The target is the BclA C-terminal domain-containing protein from Eubacteriales.

Target sequence: MKMNVYDCRTDDNCQAGCPKTPCCPQPCCTPCCPPICIPCQEYAMFHILDNAAASNTDLTLLPILISSGQVIAPVSGTEISLAQGHIFEISYQVTATGSTAGSFQVEPLINLVPEASHSTTAQLSEAGMSASVSAAFLVSTLTAPGTFSLQYTGPNASSVTGAVVIRELA

Starting binder, a minibinder of 81 residues: SKHPKYKYRINFKYKKGHDAKEMKRKDAEYLKQEYIRYYGATAEEDIDEDGNDVIYLYDKDGNLIAKIILKDNEMDILIYQ

Modelled complex:
């Protein structure tokens, strides 16, 4: 589906968004492109703010910017709903500060199922050190609605911050 | 209900202890600044009838978009948009 605003008019016989060549001669011609109503695409940004996280902690997702909440909406402090019938781009950036050294992992979950291919890891070389991870990927709800959450696994963290951006693409 | 309807409520709890008050205030200030940055919001600070510090965040048209309530060992964030 095109991202163009409905209007396939080109020359005399078509609305904008169509090829410039007329579809058929006047006056027996209907418009060469049917009306296409493109709904406003939703977007949202959440900030991660946890002042302590143990391994297997669902990260808090604080809504900072929600365009309308009809397609992308928080369900709880850790879960975001994604309406059925769409494709979303999701990106996250997470910075963790460890109370101890070790490897940490950030893993997105869709419908509470880990999406291991979009997980990220980093090393904390010593206590009090910070490291950052990020990823970007697509999620489809074409066949079913989804929930999104983000899980921290690793040594106890004294701080976890970051952001999640979700954009409806289709 | 006769209360203003918010769309979402987030509650953040803090361990009772030495740094809880400072961490709560730091988090609230961070959120306030992010709303100012991304919405061009205007912040007004007040104290509610229960003695809680409150931050009201308004968009450029004067609409309330968020309310941050600093309770004892917790913070409520009410989203209105």
């Amino acid at each position: 589906m095109k991202m163009n605003v409905y209007d396939c008019r080109t020359d005399d016989n078509c609305q904008a968004g169509c090829p410039k060549t007329p579809c058929c001669p006047q006056p027996c011609c209907t418009p060469c492109c049917p009306p296409i109503c493109i709904p406003c695409q939703e977007y949202a940004m959440f900030h991660i703010l946890d002042n302590a996280a143990a391994s297997n902690t669902d990260l808090t997702l604080l809504p900072i910017l929600i365009s309308s909440g009809q397609v992308i909406a928080p369900v709880s402090g850790t879960e975001i709903s994604l309406a059925q019938g769409h494709i979303f781009e999701i990106s996250y950036q997470v910075t963790a500060t460890g109370s101890t050294a070790g490897s940490f992992q950030v893993e997105p979950l869709i419908n509470l199922v880990p999406e291991a291919s979009h997980s990220t890891t980093a090393q904390l070389s010593e206590a009090g050190m910070s490291a950052s991870v990020s990823a970007a990927f697509l999620v489809s709800t074409l066949t079913a609605p989804g929930t999104f959450s983000l899980q921290y696994t690793g040594p106890n963290a004294s701080s976890v911050t970051g952001a999640v951006v979700i954009r409806e693409l289709a | 209900s006769k209360h203003p309807k918010y769309k979402y409520r987030i509650n953040f709890k803090y361990k009772k202890g030495h740094d809880a008050k400072e961490m709560k205030r730091k988090d609230a200030e961070y959120l306030k600044q992010e709303y100012i940055r991304y919405y061009g919001a205007t912040a007004e600070e007040d104290i509610d009838e229960d003695g809680n510090d409150v931050i009201y965040l308004y968009d450029k048209d004067g609409n309330l978009i968020a309310k941050i309530i600093l309770k004892d060992n917790e913070m409520d964030i009410l989203i209105y948009q």

Everything said here about structure and binding is computed; none of it has been measured in a laboratory.

The first design carries one edit, Y38H. Tyr38 sits on the binder's first helix, where its ring lies against Met45 and Ile64 of the target. Is the Y38H variant predicted to be the better binder here?

No, it is predicted to be comparable, so the current lead keeps Tyr38. His38 rests on the same two target residues. Histidine is smaller and more polar than tyrosine but still aromatic, and that shared flat ring may be why little changes.

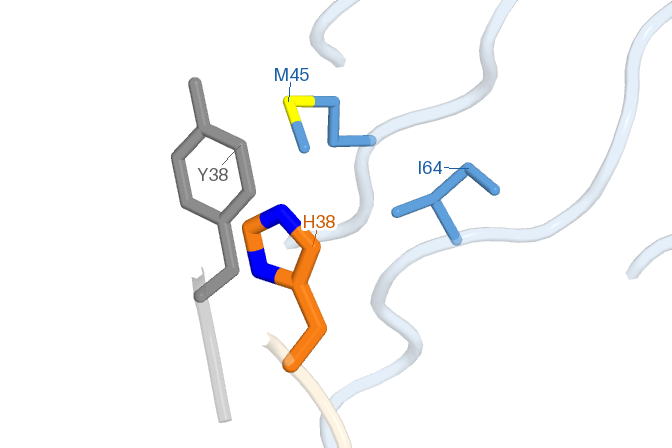
Y38H with the old side chain in gray, the new one in orange, and target residues Met45 and Ile64 in blue. Dashes in these pictures mark polar contacts in a single prediction; the text follows the consensus of the predictions, so the two can differ.

Next come three edits together: Y8G, Y35R and Y39Q. Tyr8, on the binder's first strand, covers target Ile66, Ala73 and Pro74. On the helix, Tyr35 hydrogen-bonds to the backbone of target Pro63, and Tyr39 lies against target Leu65. Choose one label for the set: beneficial, detrimental, or neutral.

Detrimental, by prediction, and the current lead stands. The model settles on no clear position for any of the three new residues. A likely reason is that three aromatic side chains leave a largely nonpolar surface at once, though this design can't say which loss matters most.

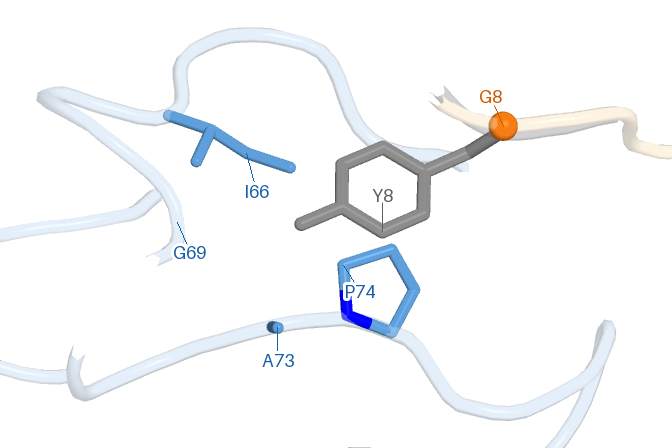
Y8G, laid onto the earlier design's pose, near target residues Ile66, Gly69, Ala73 and Pro74.

Now take position 8 alone, with Y8M. In the current lead, Tyr8 still covers target Ile66, Ala73 and Pro74. Say whether Y8M raises binding.

It does, by prediction, and Met8 is carried forward in the new current lead. Met8 reaches target Pro74 and Ser76 instead, and the whole pose shifts. Binder Lys13 gains a hydrogen bond from its backbone to target Asn51, Leu31 meets target Leu49, and Ile77 meets target Leu62. In exchange, Ile10 leaves target Pro63 and Met23 leaves target Asn51. A flexible, nonpolar side chain probably suits this patch, but the shift may matter as much as the new contact.

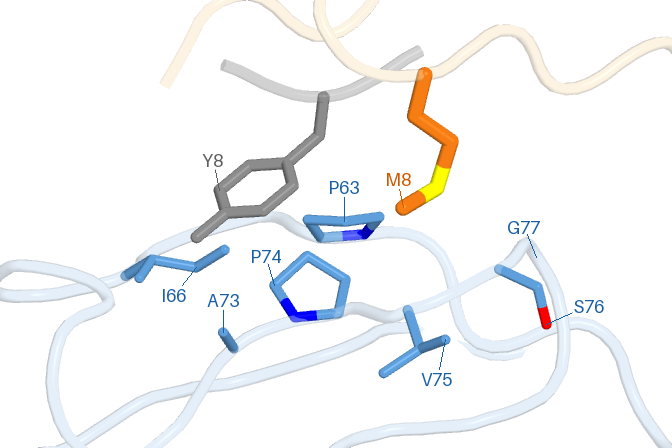
Y8M near target residues Pro63, Ile66, Ala73, Pro74, Val75, Ser76 and Gly77.

The next design combines D27V, Y38K and I77Y. On the helix, Asp27 touches target Leu49 and Tyr38 touches target Met45. On the binder's last strand, Ile77 rests on target Leu62. Is this triple variant predicted to be the better binder here?

No, it is predicted to be much worse, and the current lead is unchanged. None of the new side chains finds a settled place. Lys38 puts a charge where an aromatic ring met a nonpolar residue, which may hurt, but the three edits can't be separated.

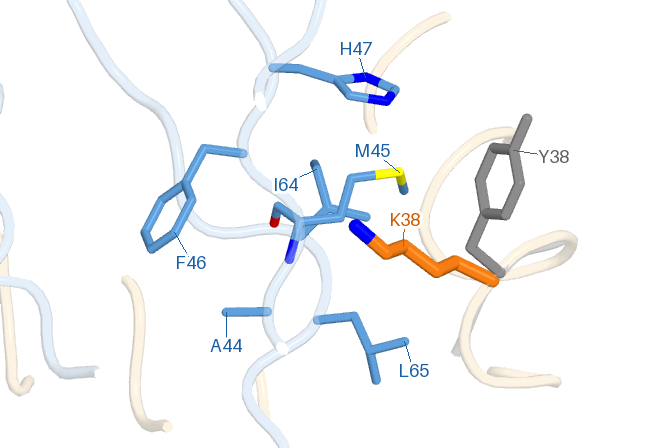
Y38K, laid onto the earlier design's pose, near target residues Ala44, Met45, Phe46, His47, Ile64 and Leu65.

Back to position 8, this time with M8G. Met8 lies against target Pro74 and Ser76. Choose one label for M8G: beneficial, detrimental, or neutral.

Detrimental, and the predicted drop is large; Met8 stays. The model gives Gly8 no reliable position. Glycine has no side chain to cover the target, which is the likely reason, and since this is a single edit the loss belongs to position 8.

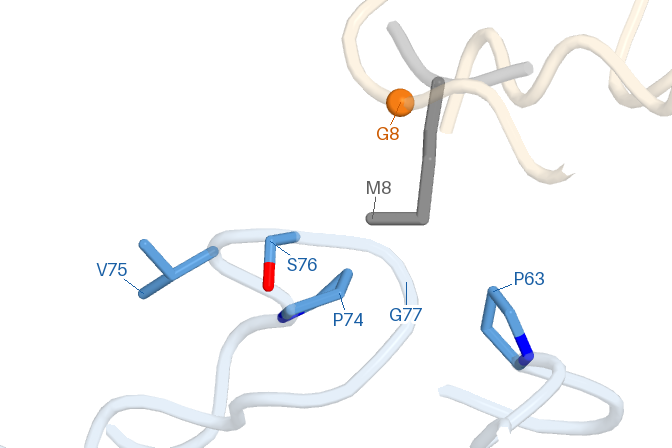
M8G near target residues Pro63, Pro74, Val75, Ser76 and Gly77.

The next edit is L31W. Leu31, on the helix, nestles against target Leu49 and Leu62. Say whether L31W raises binding.

It doesn't; it is predicted to lower it by a wide margin, and Leu31 stays. Trp31 has no dependable placement in the model. Tryptophan is nonpolar enough for these neighbors, so its much greater size is the likelier problem.

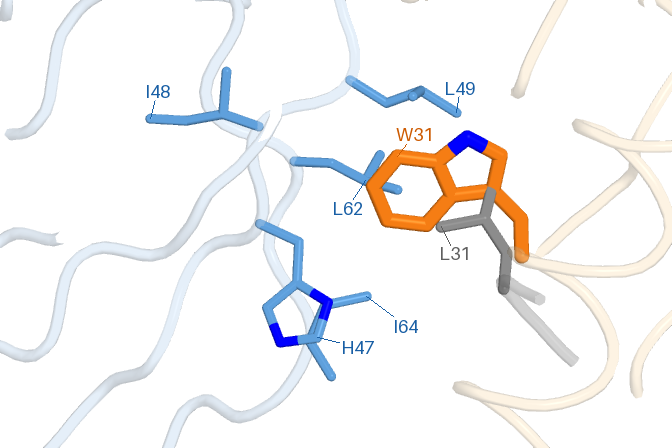
L31W near target residues His47, Ile48, Leu49, Leu62 and Ile64.

Y35R now appears without companions. Tyr35 hydrogen-bonds to the backbone of target Pro63 and also lies against Pro63 and Ile64. Is the Y35R variant predicted to be the better binder here?

No, it is predicted to be far worse, so the current lead keeps Tyr35. Arg35 is left without a clear position. Arginine can form hydrogen bonds too, but it is charged and has no aromatic ring to lay against proline and isoleucine, which probably explains much of the loss.

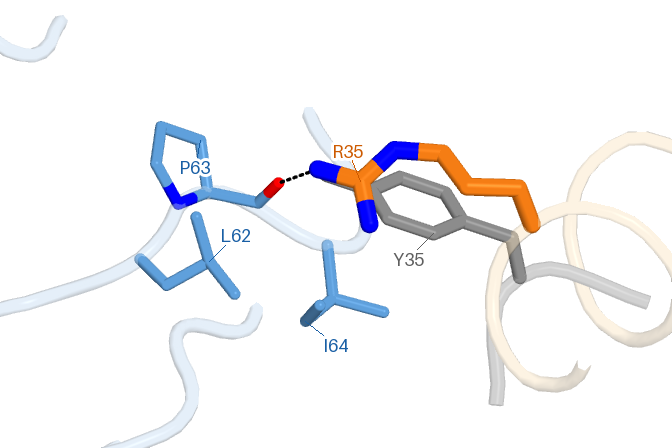
Y35R near target residues Leu62, Pro63 and Ile64.

On the last strand, consider I77F. Ile77 rests on target Leu62. Choose one label for I77F: beneficial, detrimental, or neutral.

Beneficial, by prediction, and Phe77 joins Met8 in the new current lead. Phe77 keeps the contact with target Leu62, and the surroundings adjust: binder Phe12 moves from target Leu49 to Leu62, while Glu34 and Tyr38 each meet target Ile64. Leu31 loses its close contacts with target Leu49 and Leu62. The larger nonpolar surface of phenylalanine is a plausible reason for the gain.

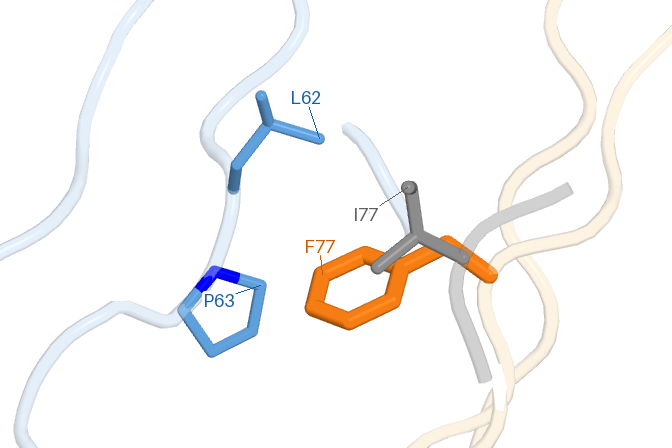
I77F near target residues Leu62 and Pro63.

The next design brings Y14L, L31N and Y35A. Tyr14, in a loop, lightly touches target Asn51, and Leu31 now only grazes target Leu62 and Ile64. Tyr35 hydrogen-bonds to the backbone of target Pro63 and lies against Ile64. Say whether this trio raises binding.

It doesn't; binding is predicted to fall sharply, and none of the three is kept. All three new residues lack a settled position. Ala35 is too small to replace the ring and has no side-chain group for the hydrogen bond, a likely contributor, but the share of each edit remains unknown.

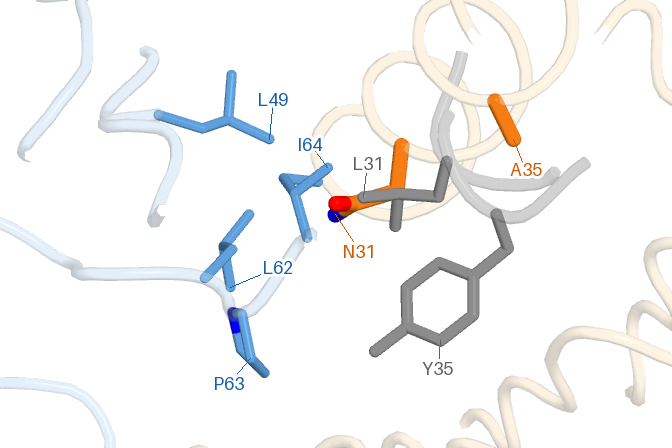
L31N and Y35A near target residues Leu49, Leu62, Pro63 and Ile64.

Now M8S, F12L and F77M are made together. Met8 covers target Pro63, Pro74 and Ser76, while Phe12, on the first strand, and Phe77 both lie against target Leu62. Is this variant predicted to be the better binder here?

No, it is predicted to be worse, and the current lead is untouched. Ser8 hydrogen-bonds to the backbone of target Pro74 and still touches that residue, but loses Pro63 and Ser76. Leu12 moves to target Thr60, and Met77 makes only slight contact with Leu62 and Pro63. Binder Met23 and Leu31 pick up target Asn51 and Leu62. Reduced nonpolar cover at positions 8 and 77 may outweigh the new hydrogen bond, though no single edit can be blamed.

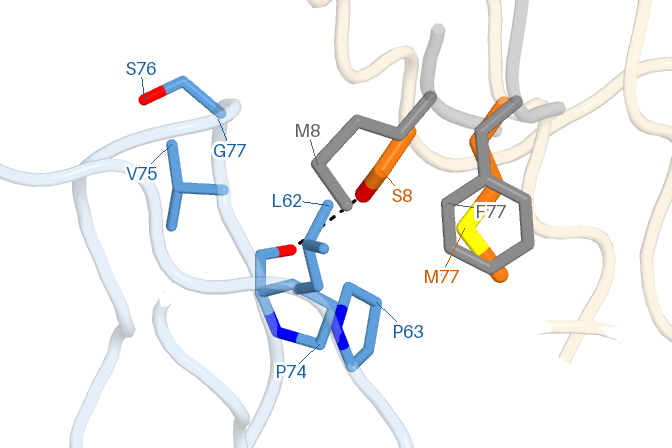
M8S and F77M near target residues Leu62, Pro63, Pro74, Val75, Ser76 and Gly77.

Position 38 returns with Y38M. Tyr38 now spans target Met45, Ile64 and Leu65. Choose one label for Y38M: beneficial, detrimental, or neutral.

Detrimental, by prediction; Tyr38 stays. Met38 holds on to target Met45 and Leu65 but gives up Ile64, while binder Met23 gains target Asn51. Methionine is nonpolar but lacks a ring, so an aromatic side chain may be what this spot prefers.

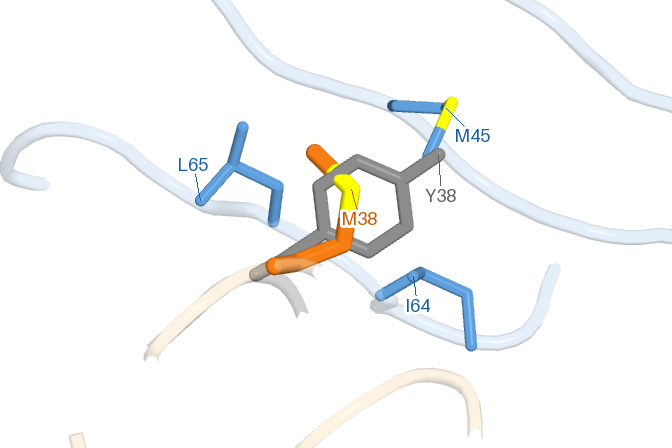
Y38M near target residues Met45, Ile64 and Leu65.

Three edits follow: F12Y, Y30F and Y39I. Phe12 lies against target Leu62. Tyr30, on the helix, hydrogen-bonds to target His47 and touches Leu49. Tyr39 rests on target Ile64 and Leu65 and hydrogen-bonds to the backbone of Ile66. Say whether the trio raises binding.

It doesn't; it is predicted to lower it greatly, and the current lead stands. Tyr12 swings to target Leu49 and Asn51, with a hydrogen bond to the backbone of Leu49. Phe30 touches target His47 without the hydrogen bond, and Ile39 keeps only faint contact with Ile64 and Leu65. Binder Leu31 gains target Leu49, and Glu34 trades Ile64 for a hydrogen bond to His47. Phe30 and Ile39 both lack the hydroxyl of tyrosine, so the lost hydrogen bonds are a reasonable suspect, shared among the edits.

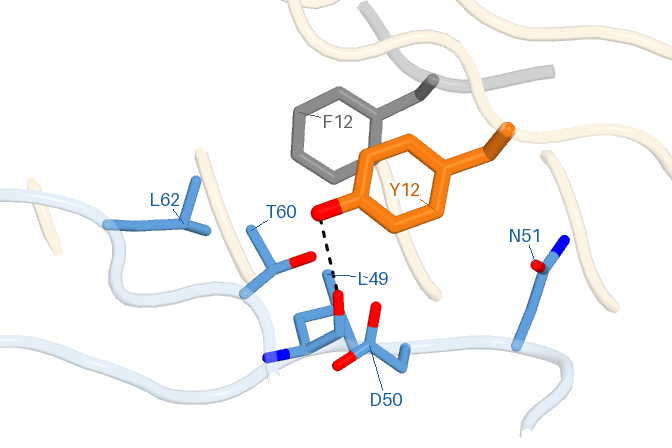
F12Y near target residues Leu49, Asp50, Asn51, Thr60 and Leu62.

Another set of three is M8L, F12L and D72G. Met8 covers target Pro63, Pro74 and Ser76, and Phe12 covers target Leu62. Asp72 sits in a binder loop with no steady contact with the target. Is this variant predicted to be the better binder here?

Yes, it is predicted to be better, and Leu8, Leu12 and Gly72 all go into the new current lead beside Phe77. Leu8 keeps target Pro74 and Ser76, Leu12 keeps Leu62, and Phe77 adds Pro63. Both strand positions stay nonpolar, which fits their surroundings, but the contacts don't show which edit brings the gain, and Gly72 still touches nothing steadily.

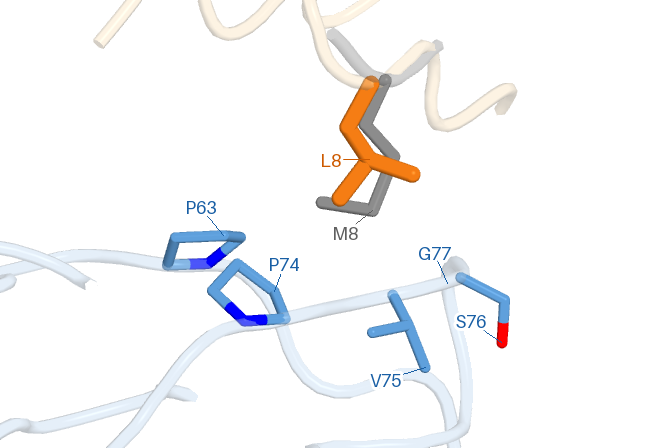
M8L near target residues Pro63, Pro74, Val75, Ser76 and Gly77.

The next edit is K13Q. Lys13, on the first strand, hydrogen-bonds to target Asn51 through its backbone, not its side chain. Choose one label for K13Q: beneficial, detrimental, or neutral.

Detrimental, with a large predicted loss; Lys13 stays. Gln13 only brushes target Asn51 and Ala52, and the backbone hydrogen bond is gone. Binder Ile10 leaves target Pro63 and Gly77, and Leu12 leaves Leu62. Meanwhile Lys5 hydrogen-bonds to the backbone of target Ser68, and Tyr6 meets Ile66 and Ala73. Losing nonpolar contacts along the strand could explain the drop, but why this side-chain swap moves them is unclear.

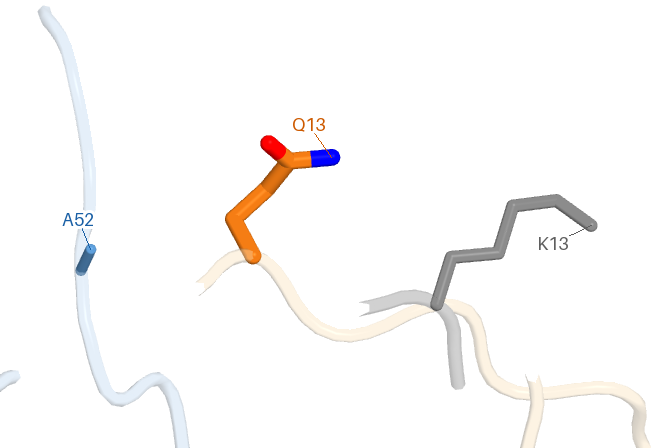
K13Q, with the old binder laid onto the new pose, near target residue Ala52.

Position 31 is tried again, with L31F. Leu31 makes light contact with target Leu62 and Ile64. Say whether L31F raises binding.

It doesn't; the prediction is a steep fall, and Leu31 remains. Phe31 does lie firmly against target Ile64, yet Leu12 shifts from target Leu62 to Thr60 and Phe77 loses Pro63. The bulkier ring may crowd its neighbors, so a better contact of its own doesn't pay for the others.

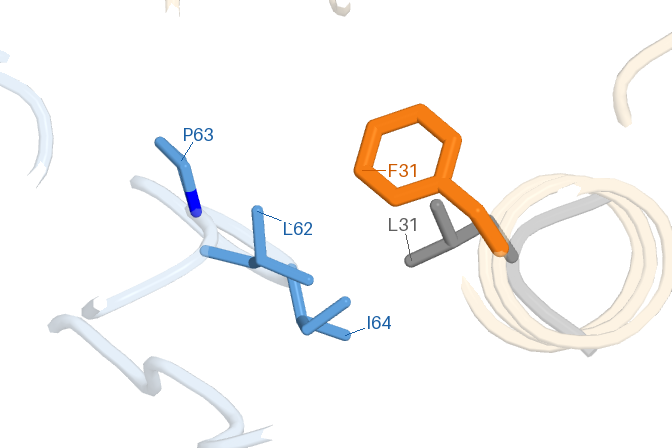
L31F near target residues Leu62, Pro63 and Ile64.

In the loop after the first strand, the edit is Y14S. Tyr14 just reaches target Asn51. Is the Y14S variant predicted to be the better binder here?

No, it is predicted to be worse, and Tyr14 stays. Ser14 just reaches target Ala52 instead. Ile10 loses target Pro63 and Gly77, and Leu12 loses Leu62, while Lys5 hydrogen-bonds to the backbone of Ser68 and Tyr6 meets Ile66 and Ala73. Serine is far smaller than tyrosine, but the contacts don't show how that leads to the wider shift.

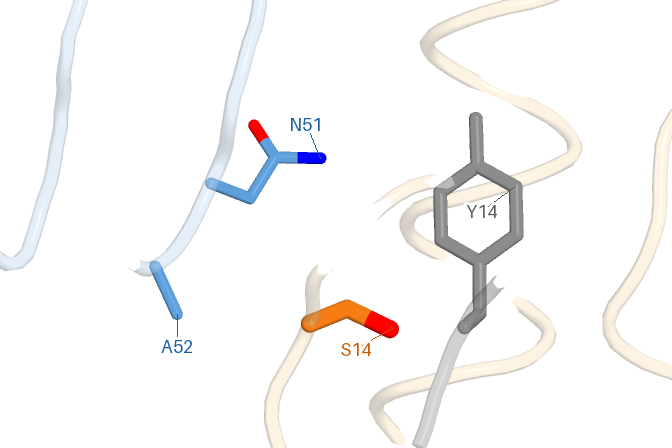
Y14S, with the old binder laid onto the new pose, near target residues Asn51 and Ala52.

Now I10K, D27Y and F77H are combined. Ile10, on the first strand, covers target Leu62, Pro63 and Gly77. Asp27 barely meets target Leu49, and Phe77 lies against Leu62 and Pro63. Choose one label for the set: beneficial, detrimental, or neutral.

Detrimental, and heavily so by prediction; the current lead is unchanged. No new side chain has a trustworthy position. Lys10 brings charge and His77 brings polarity to nonpolar ground, which probably hurts, though the edits can't be told apart.

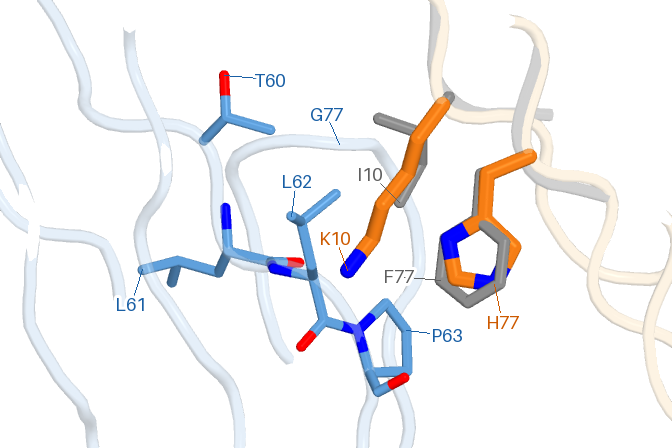
I10K and F77H, laid onto the earlier design's pose, near target residues Thr60, Leu61, Leu62, Pro63 and Gly77.

At the very end of the binder chain, the edit is Q81M. Gln81 makes only slight contact with target Ile66. Say whether Q81M raises binding.

It doesn't; predicted binding is flat, and Gln81 stays. Met81 lies more firmly against target Ile66, as a nonpolar side chain might. That extra contact, at the chain's end, seems to add little.

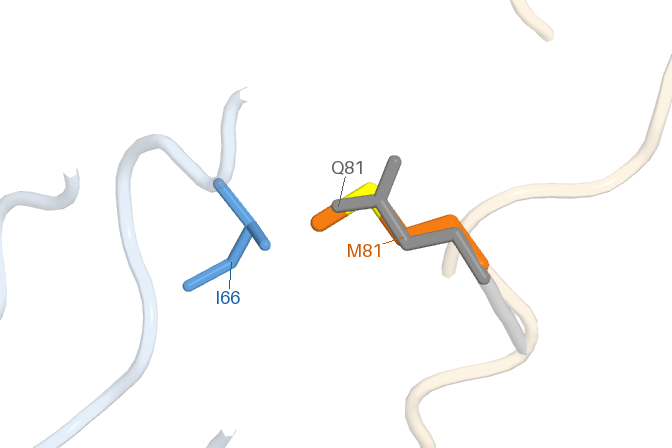
Q81M near target residue Ile66.

The current lead is therefore the overall best, with Y8L, F12L, D72G and I77F relative to the start, and it is predicted to bind far better than the starting design.

Final binder: SKHPKYKLRINLKYKKGHDAKEMKRKDAEYLKQEYIRYYGATAEEDIDEDGNDVIYLYDKDGNLIAKIILKGNEMDFLIYQ

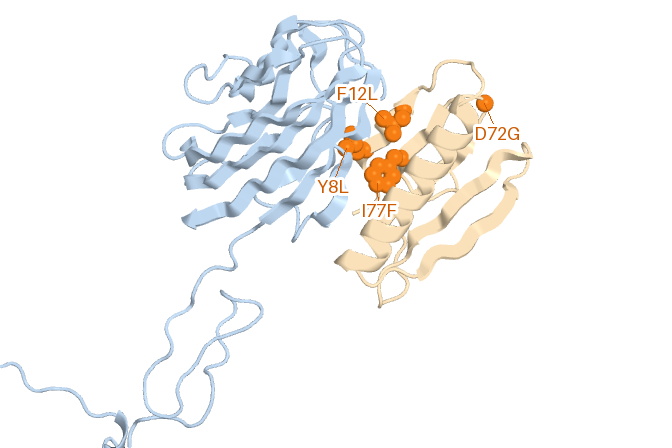
The whole final complex, with the target in pale blue, the binder in pale orange, and the side chains that differ from the start as orange spheres.

What does this target want from a binder? The predictions favor a nonpolar strand face set against a helix rich in tyrosine. At position 8, a mid-sized, flexible nonpolar side chain is favored: methionine beats tyrosine, glycine is costly, and leucine arrives in a winning set. Position 77 favors phenylalanine over isoleucine against target Leu62 and Pro63; tyrosine, methionine and histidine appear there only in losing sets. Position 12 accepts leucine, though leucine appears in both a winning and a losing set. Ile10 is best left nonpolar, on the evidence of one combined design.

On the helix, Tyr35 matters clearly, for its ring and its hydrogen bond to the backbone of target Pro63. Position 38 favors an aromatic ring, with histidine about as good as tyrosine and methionine worse. Leu31 is best left alone, since both larger aromatic residues cost a great deal. Tyr30 and Tyr39 probably earn their places through hydrogen bonds as well as contact, but they are tested only in company. Lys13 and Tyr14 are worth keeping too, even though their contacts don't fully explain why. The things to avoid are charge on the nonpolar patch, glycine where cover is needed, and extra bulk at position 31.